Scientist: The target is methylated-DNA--[protein]-cysteine S-methyltransferase from unclassified Caldilineaceae.
Target sequence: MSAALTSESSLPTGVVNFTTAPCRYGAVLVAATGKGICDVHLDTNRDELTESYRRSAKSAVIWVDGDEQPPWLTAVLNLAEDPTYAFDYPLDIQGTPFQTAVWKALRKIPAGQTTTYGALANSIGKPAAIRAVGAACGANRLALVIPCHRALRKGSGPLDYRWGKAIKQKILAAEAAWVFDSIKTMPQ
Starting nanobody sequence: QVKLEESGGGLVQAGRSLRLSCAASEHTSIINSMGWFRQAPGKERESVAVIIVAVGVTSYADSVKGRFTISRDNAKKTLYLQMNSLKPEDTAVYYCAAQFKGERNFVSWGQGTQVTVSS

Folding the sequences together gives this model.
């Protein structure tokens, strides 16, 4: 571990507002600063989301009553319910130029579609960087909003997902169901 | 182009089982998802089950959950629908369909196979 890489404690400290809510995948935690949403995490255990976030926070965090319906929570809940929701709430994320390129490419993948790490690497002009693309997916802090659940390892290997294999499966199943609902309402 | 051919339909008594098969004529590396759809006379086509090929994740219509199972044999390039505890309401033409990587819609469809469930 490099002391320079742990220097997130040296970043200007901003107030982070956060809350949790139930969602179709279990529970979701959403955090935002004045600049936008900075964290979206998923778990089946809502209390663990809250406690884990307080333990890991490197800046002041303030719990907000979700019943007040902050717009950053509402935006994420709409996306959790409808994977095609036109999400346009501002984001407050930081990453290397490479991570940012990967995350931008991920956001172009429609619901109901999947890709491979290799295809993502090709799409950003770095075809040899397959492992680094996988690492960038794992570094994603914004579940759903940056849809890294749509990126897969090539072949029949196990599912990788920062918030757990079971949740990734649930999200992919919900997106498949959405595609089905869209088709059955169209004229043949 | 991936060409799909269904088989396994027929007449069956309520409570019995059928297994539908769907053979792909070409390699399926460009396929993102496959699914089964059905259409009863005078009704709109409805989804039955889907599988995301690369990960084996499935989704089912509520009306068939617990009774139907979608599966795929990658070596044989064959999609299956195991239909247990059949009801007269399951009577329909069943279609196999494929969604390609990069496509929003299911664009490759079989000709359909009739399933008739008698009471």
């Amino acid at each position: 571990m490099s002391a320079a890489l742990t220097s997130e404690s040296s970043l200007p400290t901003g107030v982070v507002n956060f809350t949790t809510a139930p969602c179709r995948y279990g529970a979701v935690l959403v955090a935002a600063t004045g600049k936008g949403i900075c964290d979206v995490h998923l778990d089946t255990n809502r209390d663990e989301l809250t406690e884990s976030y307080r333990r890991s926070a490197k800046s002041a965090v303030i719990w907000v009553d979700g019943d007040e319906q902050p717009p950053w929570l509402t935006a994420v809940l709409n996306l959790a319910e409808d994977p095609t929701y036109a999400f346009d709430y501002p984001l407050d994320i930081q990453g290397t130029p490479f991570q940012t390129a990967v995350w931008k490419a991920l956001r172009k993948i429609p619901a109901g579609q999947t890709t491979t790490y290799g295809a993502l690497a090709n799409s950003i002009g770095k075809p040899a960087a397959i492992r680094a693309v996988g690492a960038a997916c794992g570094a994603n802090r914004l579940a759903l909003v940056i849809p890294c659940h749509r990126a897969l390892r090539k072949g029949s290997g196990p599912l990788d997902y920062r918030w757990g294999k079971a949740i990734k499966q649930k999200i992919l199943a919900a997106e498949a169901a959405w595609v089905f609902d869209s088709i059955k309402t169209m004229p043949q | 182009q991936v060409k799909l051919e269904e088989s396994g339909g027929g007449l069956v008594q309520a409570g019995r089982s059928l297994r539908l098969s769907c053979a792909a004529s070409e390699h399926t590396s460009i396929i993102n998802s496959m699914g089964w759809f059905r259409q009863a006379p005078g009704k709109e086509r409805e989804s039955v089950a889907v599988i995301i090929v690369a990960v084996g994740v499935t989704s089912y219509a509520d009306s068939v959950k617990g009774r139907f199972t979608i599966s795929r044999d990658n070596a044989k390039k064959t999609l299956y629908l195991q239909m247990n505890s059949l009801k007269p309401e399951d009577t329909a033409v069943y279609y196999c369909a494929a969604q390609f990587k990069g496509e929003r819609n299911f664009v490759s469809w079989g000709q359909g196979t009739q399933v008739t469930v008698s009471s």
Everything we say here about structure or binding is computed; none of it has been measured.

Scientist: The starting design is the first incumbent, and I number residues sequentially along each chain. Round 1 makes two substitutions in the binder's CDR2, Val50 to Tyr and Val57 to Trp. Is the pair likely to be harmful to binding?

Colleague: Yes, the prediction is strongly harmful, so the starting design stays. Val50 packs against the target's Ala176 and Phe180, and Val57 against its Leu172 and Ala173. With both replaced, the model settles on no reliable placement for either new side chain. Two large aromatics may be too bulky for surfaces that small valines fill, but the pair can't say which one does the damage.

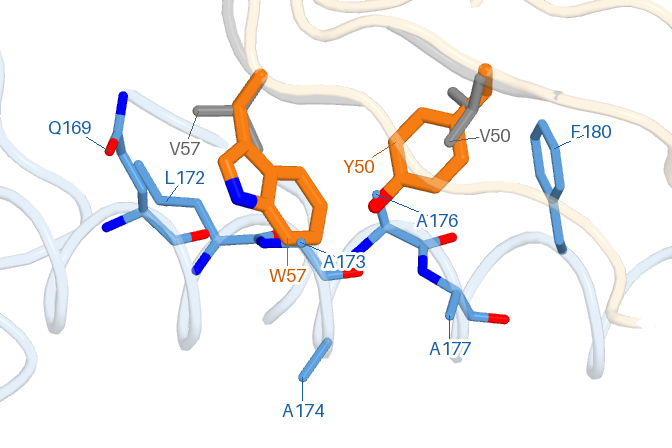
Close-up of Val50 to Tyr and Val57 to Trp, old side chains gray, new ones orange and target residues blue, including Leu172, Ala173, Ala176 and Phe180; the variant is laid onto the earlier design's pose. Here and below, any dashes link polar atoms that lie close in one sampled model; only those that persist from model to model count as bonds in the text.

Scientist: Round 2 is Ser33 to Arg, in CDR1. Is this variant a stronger binder than the incumbent?

Colleague: No, it is predicted to be far weaker, and the incumbent stays. Ser33 only grazes the target's Gly112, and the arginine has no dependable modelled position. My inference is that a long, charged side chain is hard to accommodate where a small serine sits.

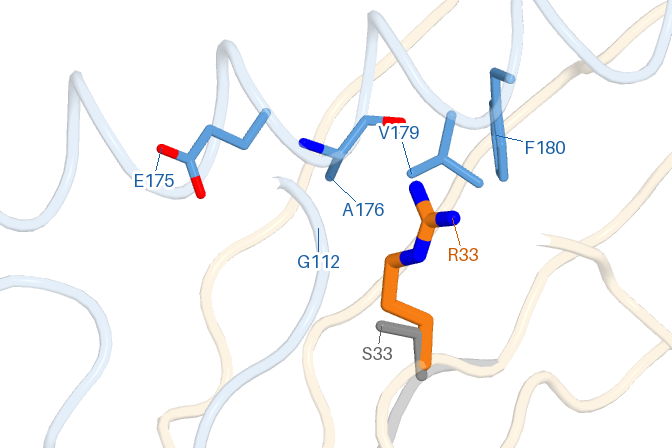
Close-up of Ser33 to Arg, the variant laid onto the earlier design's pose, with the target's Gly112, Glu175, Ala176, Val179 and Phe180.

Scientist: Round 3 combines Val55 to Thr in CDR2 with Glu103 to Arg in CDR3. Is complex formation favoured or disfavoured?

Colleague: Neither; predicted binding is about the same, and the incumbent is kept. Thr55 still packs on the target's Leu152, as Val55 does. At 103, a backbone hydrogen bond to Gln113 gives way to marginal contact with Lys108 and Pro110. The pose also shifts: the binder's Ala97 and Gln99 gain packing on the target's helix, while Phe37, Ser47 and Val57 each lose some. Those gains and losses may roughly cancel.

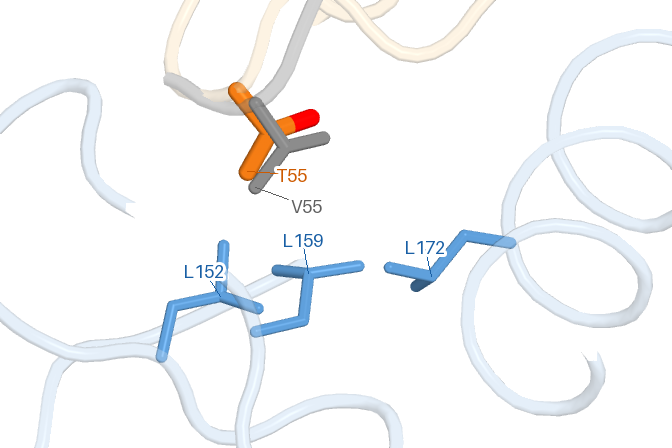
Close-up of Val55 to Thr, with the target's Leu152, Leu159 and Leu172.

Scientist: Round 4 is Asn32 to Tyr, in CDR1. Is it likely to be harmful?

Colleague: Yes, it is predicted to be harmful, and the incumbent stays. Asn32 packs on the target's Gln113 and hydrogen-bonds with Gly112 and Thr114. The model finds no trustworthy placement for Tyr32, so those contacts can't be counted on. The extra size is a plausible cause.

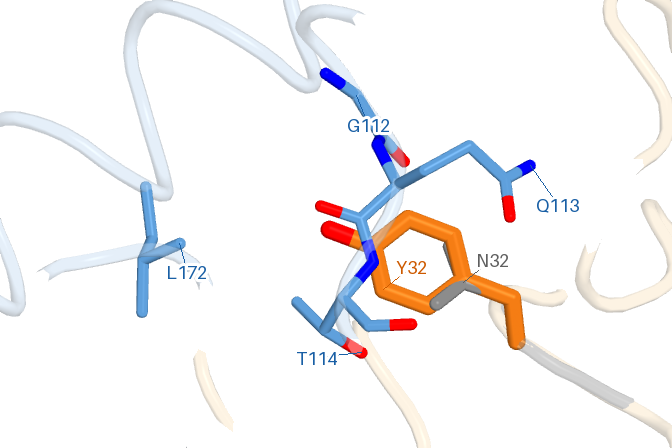
Close-up of Asn32 to Tyr, the variant laid onto the earlier design's pose, with the target's Gly112, Gln113, Thr114 and Leu172.

Scientist: Round 5 tries Leu at the same position, Asn32 to Leu. Is it a stronger binder than the incumbent?

Colleague: No, the two are predicted to be about equivalent, so the incumbent is retained. Leu32 keeps the packing on Gln113 but gives up asparagine's hydrogen bonds, and the binder's Phe100 loses its backbone bond to Gln113. Leucine is close to asparagine in size, so size may matter more here than polarity.

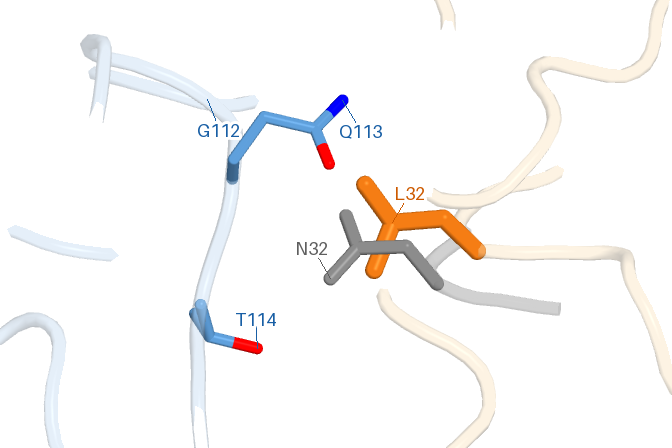
Close-up of Asn32 to Leu, with the target's Gly112, Gln113 and Thr114.

Scientist: Round 6 is Phe106 to Glu, in CDR3. Is complex formation favoured or disfavoured?

Colleague: Favoured: it is predicted to bind better and becomes the incumbent. That is surprising from the contacts at 106, because Phe106 packs on the target's Val179, Phe180 and Ile183, while Glu106 holds no lasting contact. The pose shifts, and the side chains of Gln99 and Asn105 now hydrogen-bond to the backbone of Gly112 and Ala111. Packing by Phe37, Ser47 and Val57 is reduced. The new hydrogen bonds may help, but the contacts don't fully account for the gain.

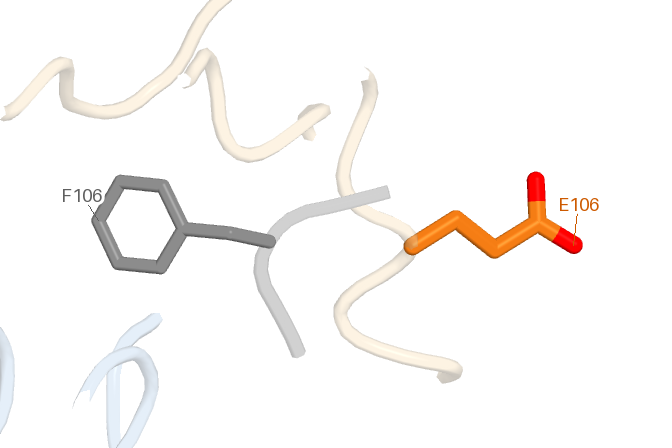
Close-up of Phe106 to Glu, the old binder laid onto the new pose; no target residue is close enough to be drawn.

Scientist: Round 7 returns to CDR1 with Ser33 to Tyr. Is it likely to be harmful?

Colleague: No, it is predicted to be neutral, and the Glu106 design remains the incumbent. Ser33 barely meets Phe180, whereas Tyr33 packs on Gly112, Ala176, Val179 and Phe180 and hydrogen-bonds to Gly112's backbone. In exchange, Gln99 loses its own bond to that backbone and its packing on Phe180, and Asn32 loses a bond to Thr114. The tyrosine may simply be replacing contacts its neighbours already made.

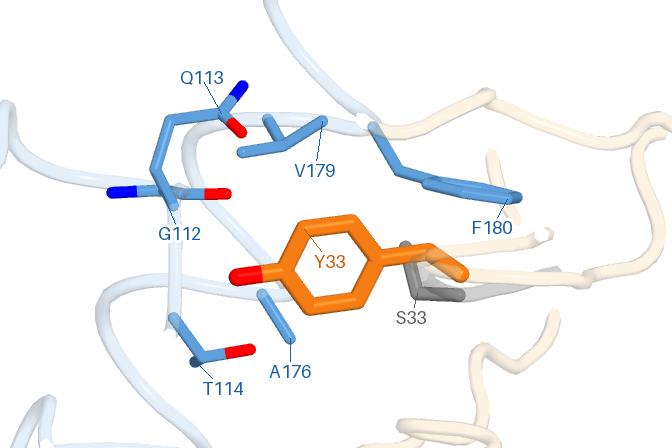
Close-up of Ser33 to Tyr, with the target's Gly112, Gln113, Thr114, Ala176, Val179 and Phe180.

Scientist: Round 8 changes two CDR3 neighbours, Glu103 to Asp and Arg104 to Pro. Is the variant a stronger binder?

Colleague: Yes, it is predicted to be much stronger, and it becomes the incumbent. Asp103 makes only slight contact with Gln113, much as Glu103 did with Pro110. Arg104 has no stable contact, while Pro104 lightly touches Gln113, Val179 and Ile183. Elsewhere, Phe37 and Val57 regain packing, though Gln99 and Asn105 lose hydrogen bonds. Replacing a charge with a nonpolar side chain beside Val179 and Ile183 may help, but the two substitutions aren't separated.

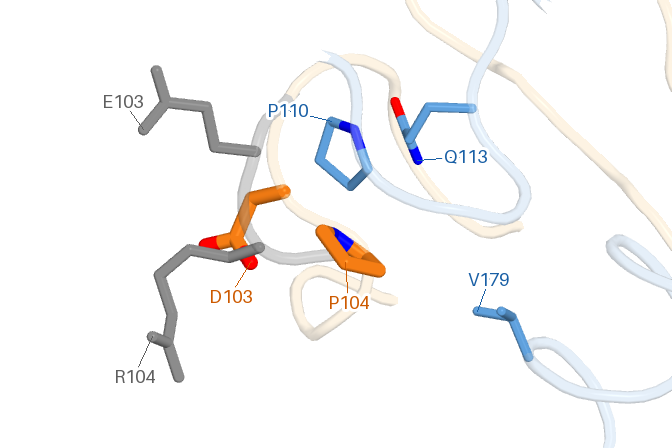
Close-up of Glu103 to Asp and Arg104 to Pro, with the target's Pro110, Gln113 and Val179.

Scientist: Round 9 is Gln99 to Val, also in CDR3. Is complex formation favoured or disfavoured?

Colleague: Favoured; binding is predicted to improve, and this is the new incumbent. Gln99 makes only light contact with Val179, Phe180 and Ile183, but Val99 packs firmly on Phe180. Ser47 and Pro104 gain packing too. A nonpolar side chain probably suits this greasy patch better than a polar one.

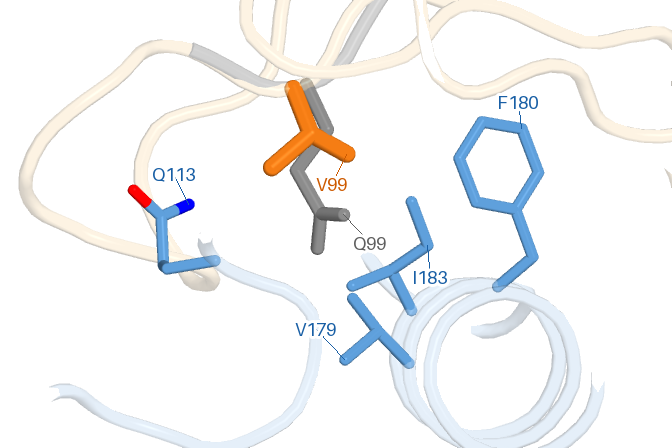
Close-up of Gln99 to Val, with the target's Gln113, Val179, Phe180 and Ile183.

Scientist: Round 10 pairs Gly35 to Asn in CDR1 with Ala54 to Tyr in CDR2. Is the pair likely to be harmful?

Colleague: Yes, very harmful by prediction, so the Val99 design stays. The new residues do gain contacts: Asn35 packs on Phe180, and Tyr54 packs on Thr116 and Lys154 and hydrogen-bonds to Gly155's backbone. But Phe37 loses packing on Ile183 and Lys184, and Arg45 loses its hydrogen bond to Gln188. Added bulk may disturb the framework contacts, though the pair can't show which residue is responsible.

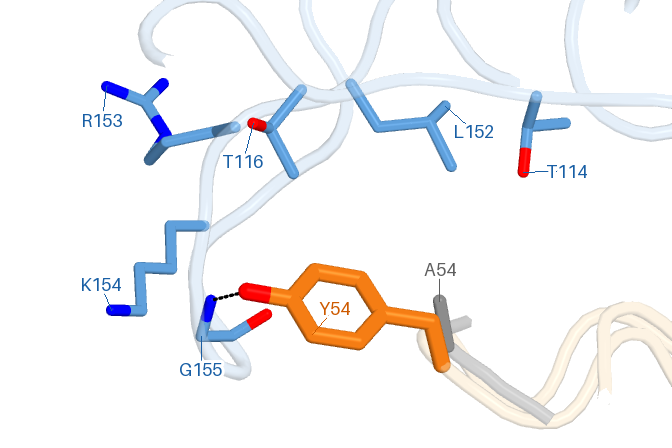
Close-up of Ala54 to Tyr, with the target's Thr114, Thr116, Leu152, Arg153, Lys154 and Gly155.

Scientist: Round 11 is Gly102 to Ser, in CDR3. Is it a stronger binder than the incumbent?

Colleague: No, it is predicted to be weaker, and the incumbent holds. Gly102 makes a backbone hydrogen bond to Gln113; Ser102 has no steady contact at all. Arg45 also lets go of Gln188, finding Thr185's backbone instead. Even serine's small side chain may be too much here.

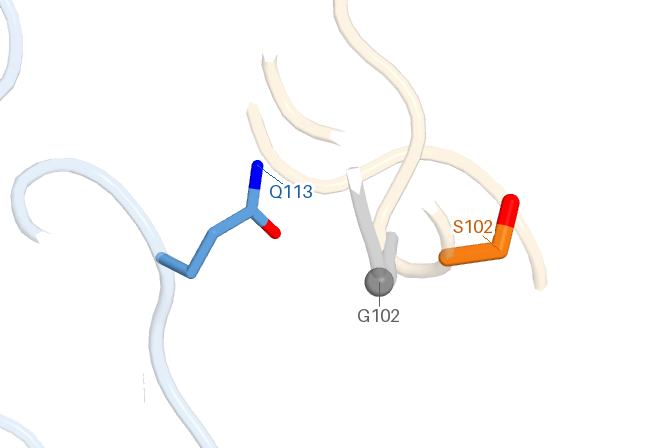
Close-up of Gly102 to Ser, with the target's Gln113.

Scientist: Round 12 is Pro104 to Leu. Is complex formation favoured or disfavoured?

Colleague: Disfavoured, by prediction, and Pro104 stays. Both residues pack on Pro110, Gln113 and Val179, so the local contacts don't explain the drop. What changes is farther off: Arg45 and Tyr95 lose their contacts with Gln188, near the target's C-terminus.

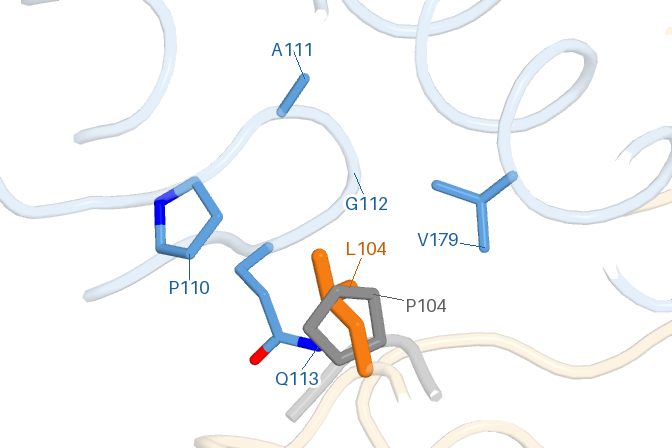
Close-up of Pro104 to Leu, with the target's Pro110, Ala111, Gly112, Gln113 and Val179.

Scientist: Round 13 joins Val99 to Phe with Lys101 to Tyr, both in CDR3. Is the pair likely to be harmful?

Colleague: Yes, strongly harmful by prediction; the incumbent is unchanged. Phe99 packs on Val179 and Ile183 as well as Phe180, and Tyr101 packs on Thr114, which Lys101 never reaches. Yet Arg45 trades Gln188 for Thr185 and Met186, and Phe37 loses Lys184. Two large aromatics may force the loop off its best fit, with neither singled out.

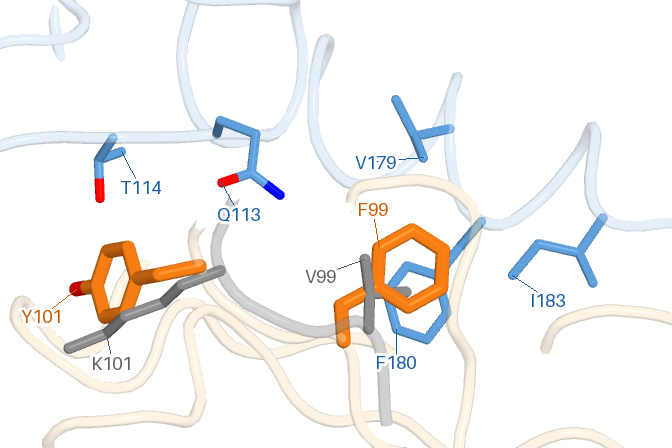
Close-up of Val99 to Phe and Lys101 to Tyr, with the target's Gln113, Thr114, Val179, Phe180 and Ile183.

Scientist: Round 14 tests Val50 to Tyr alone. Is it a stronger binder than the incumbent?

Colleague: No, it is predicted to be far weaker, and Val50 stays. Tyr50 keeps the packing on Ala176 and Phe180 and adds Ala177, but Ser47 loses Phe180 and Val57 loses Leu172. The larger ring probably crowds its neighbours. So this substitution is predicted to be damaging without any change at 57.

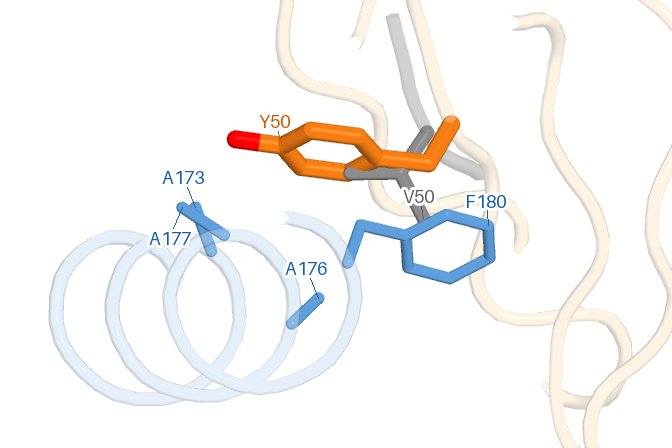
Close-up of Val50 to Tyr, with the target's Ala173, Ala176, Ala177 and Phe180.

Scientist: Round 15 combines Val99 to Ala with Asp103 to Asn. Is complex formation favoured or disfavoured?

Colleague: Strongly disfavoured, by prediction, and the incumbent is kept. Ala99 still packs on Phe180, and Asn103, like Asp103, just brushes Gln113. The losses lie elsewhere: Asn32 gives up packing on Gln113 and a bond to Thr114's backbone, and Phe37 gives up Ile183. Alanine may be too small to fill the space at 99, but the lost charge at 103 could matter as well.

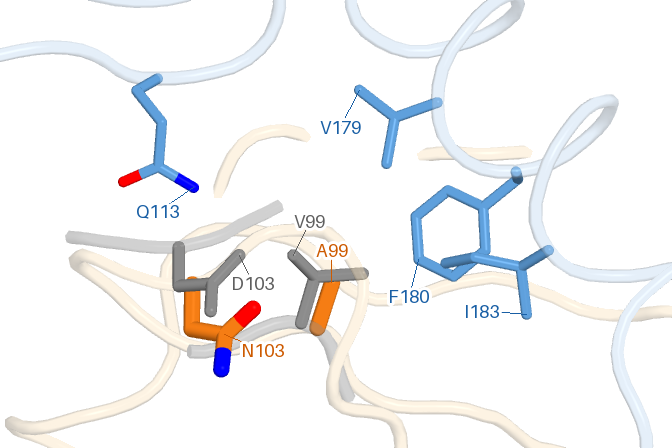
Close-up of Val99 to Ala and Asp103 to Asn, with the target's Gln113, Val179, Phe180 and Ile183.

Scientist: Round 16 pairs Ile52 to Gly with Val55 to Ile, both in CDR2. Is the pair likely to be harmful?

Colleague: Yes, predicted to be very harmful, so the incumbent stands. Ile52 packs on Leu172 and Ala176, and Gly52 touches nothing steadily. Ile55 extends Val55's packing from Leu152 to Leu159 and Leu172, evidently without compensating. The loss of a nonpolar side chain at 52 is the likelier cause, though the pair doesn't prove it.

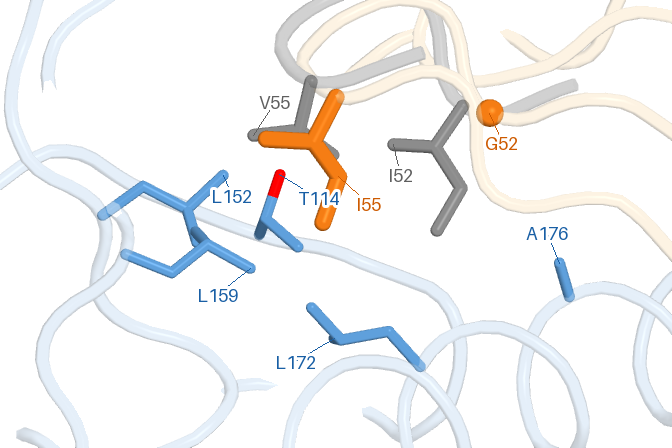
Close-up of Ile52 to Gly and Val55 to Ile, with the target's Thr114, Leu152, Leu159, Leu172 and Ala176.

Scientist: Which design is best overall, then?

Colleague: The one from Round 9, carrying Val99, Asp103, Pro104 and Glu106. It is predicted to bind far better than the start, with a confidently modelled interface.
Best design sequence: QVKLEESGGGLVQAGRSLRLSCAASEHTSIINSMGWFRQAPGKERESVAVIIVAVGVTSYADSVKGRFTISRDNAKKTLYLQMNSLKPEDTAVYYCAAVFKGDPNEVSWGQGTQVTVSS

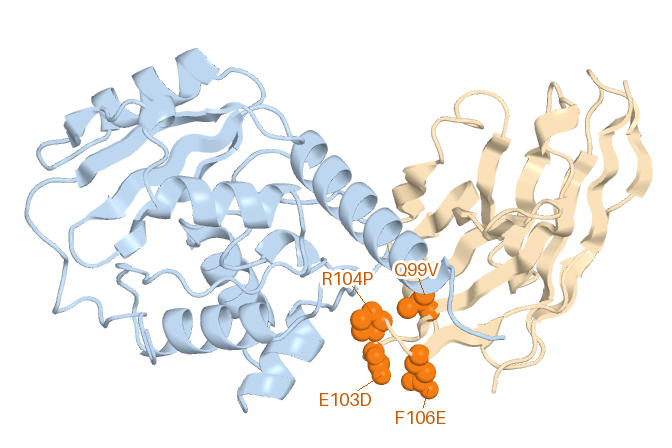
The whole final complex, target pale blue and binder pale orange, with the side chains that differ from the start shown as orange spheres.

Scientist: What does this target want from a binder?

Colleague: The predictions favor compact, nonpolar side chains in CDR2 against the target's helices. Val50, Ile52 and Val57 cover Leu172, Ala173, Ala176 and Phe180, and tyrosine at 50 is best avoided. Position 55 looks more tolerant, since Thr came through a paired round without loss.

Scientist: And the other loops?

Colleague: In CDR3, they favor valine at 99, facing Phe180; Gln is weaker, and Ala and Phe both fared badly, though each came with a partner. Keep Gly102 for its backbone bond to Gln113, and Pro104 over Leu. Glu106 beats Phe, for reasons the contacts leave partly open. In CDR1, position 32 accepts Asn or Leu but not Tyr, and 33 accepts Ser or Tyr but not Arg. In the framework, Phe37, Arg45, Ser47 and Trp109 hold the helix and the C-terminal tail. They were never substituted, so keeping them is a cautious choice, not a tested one. The broader warning is that new contacts alone don't predict a gain: several bulky substitutions add them and still rank far worse.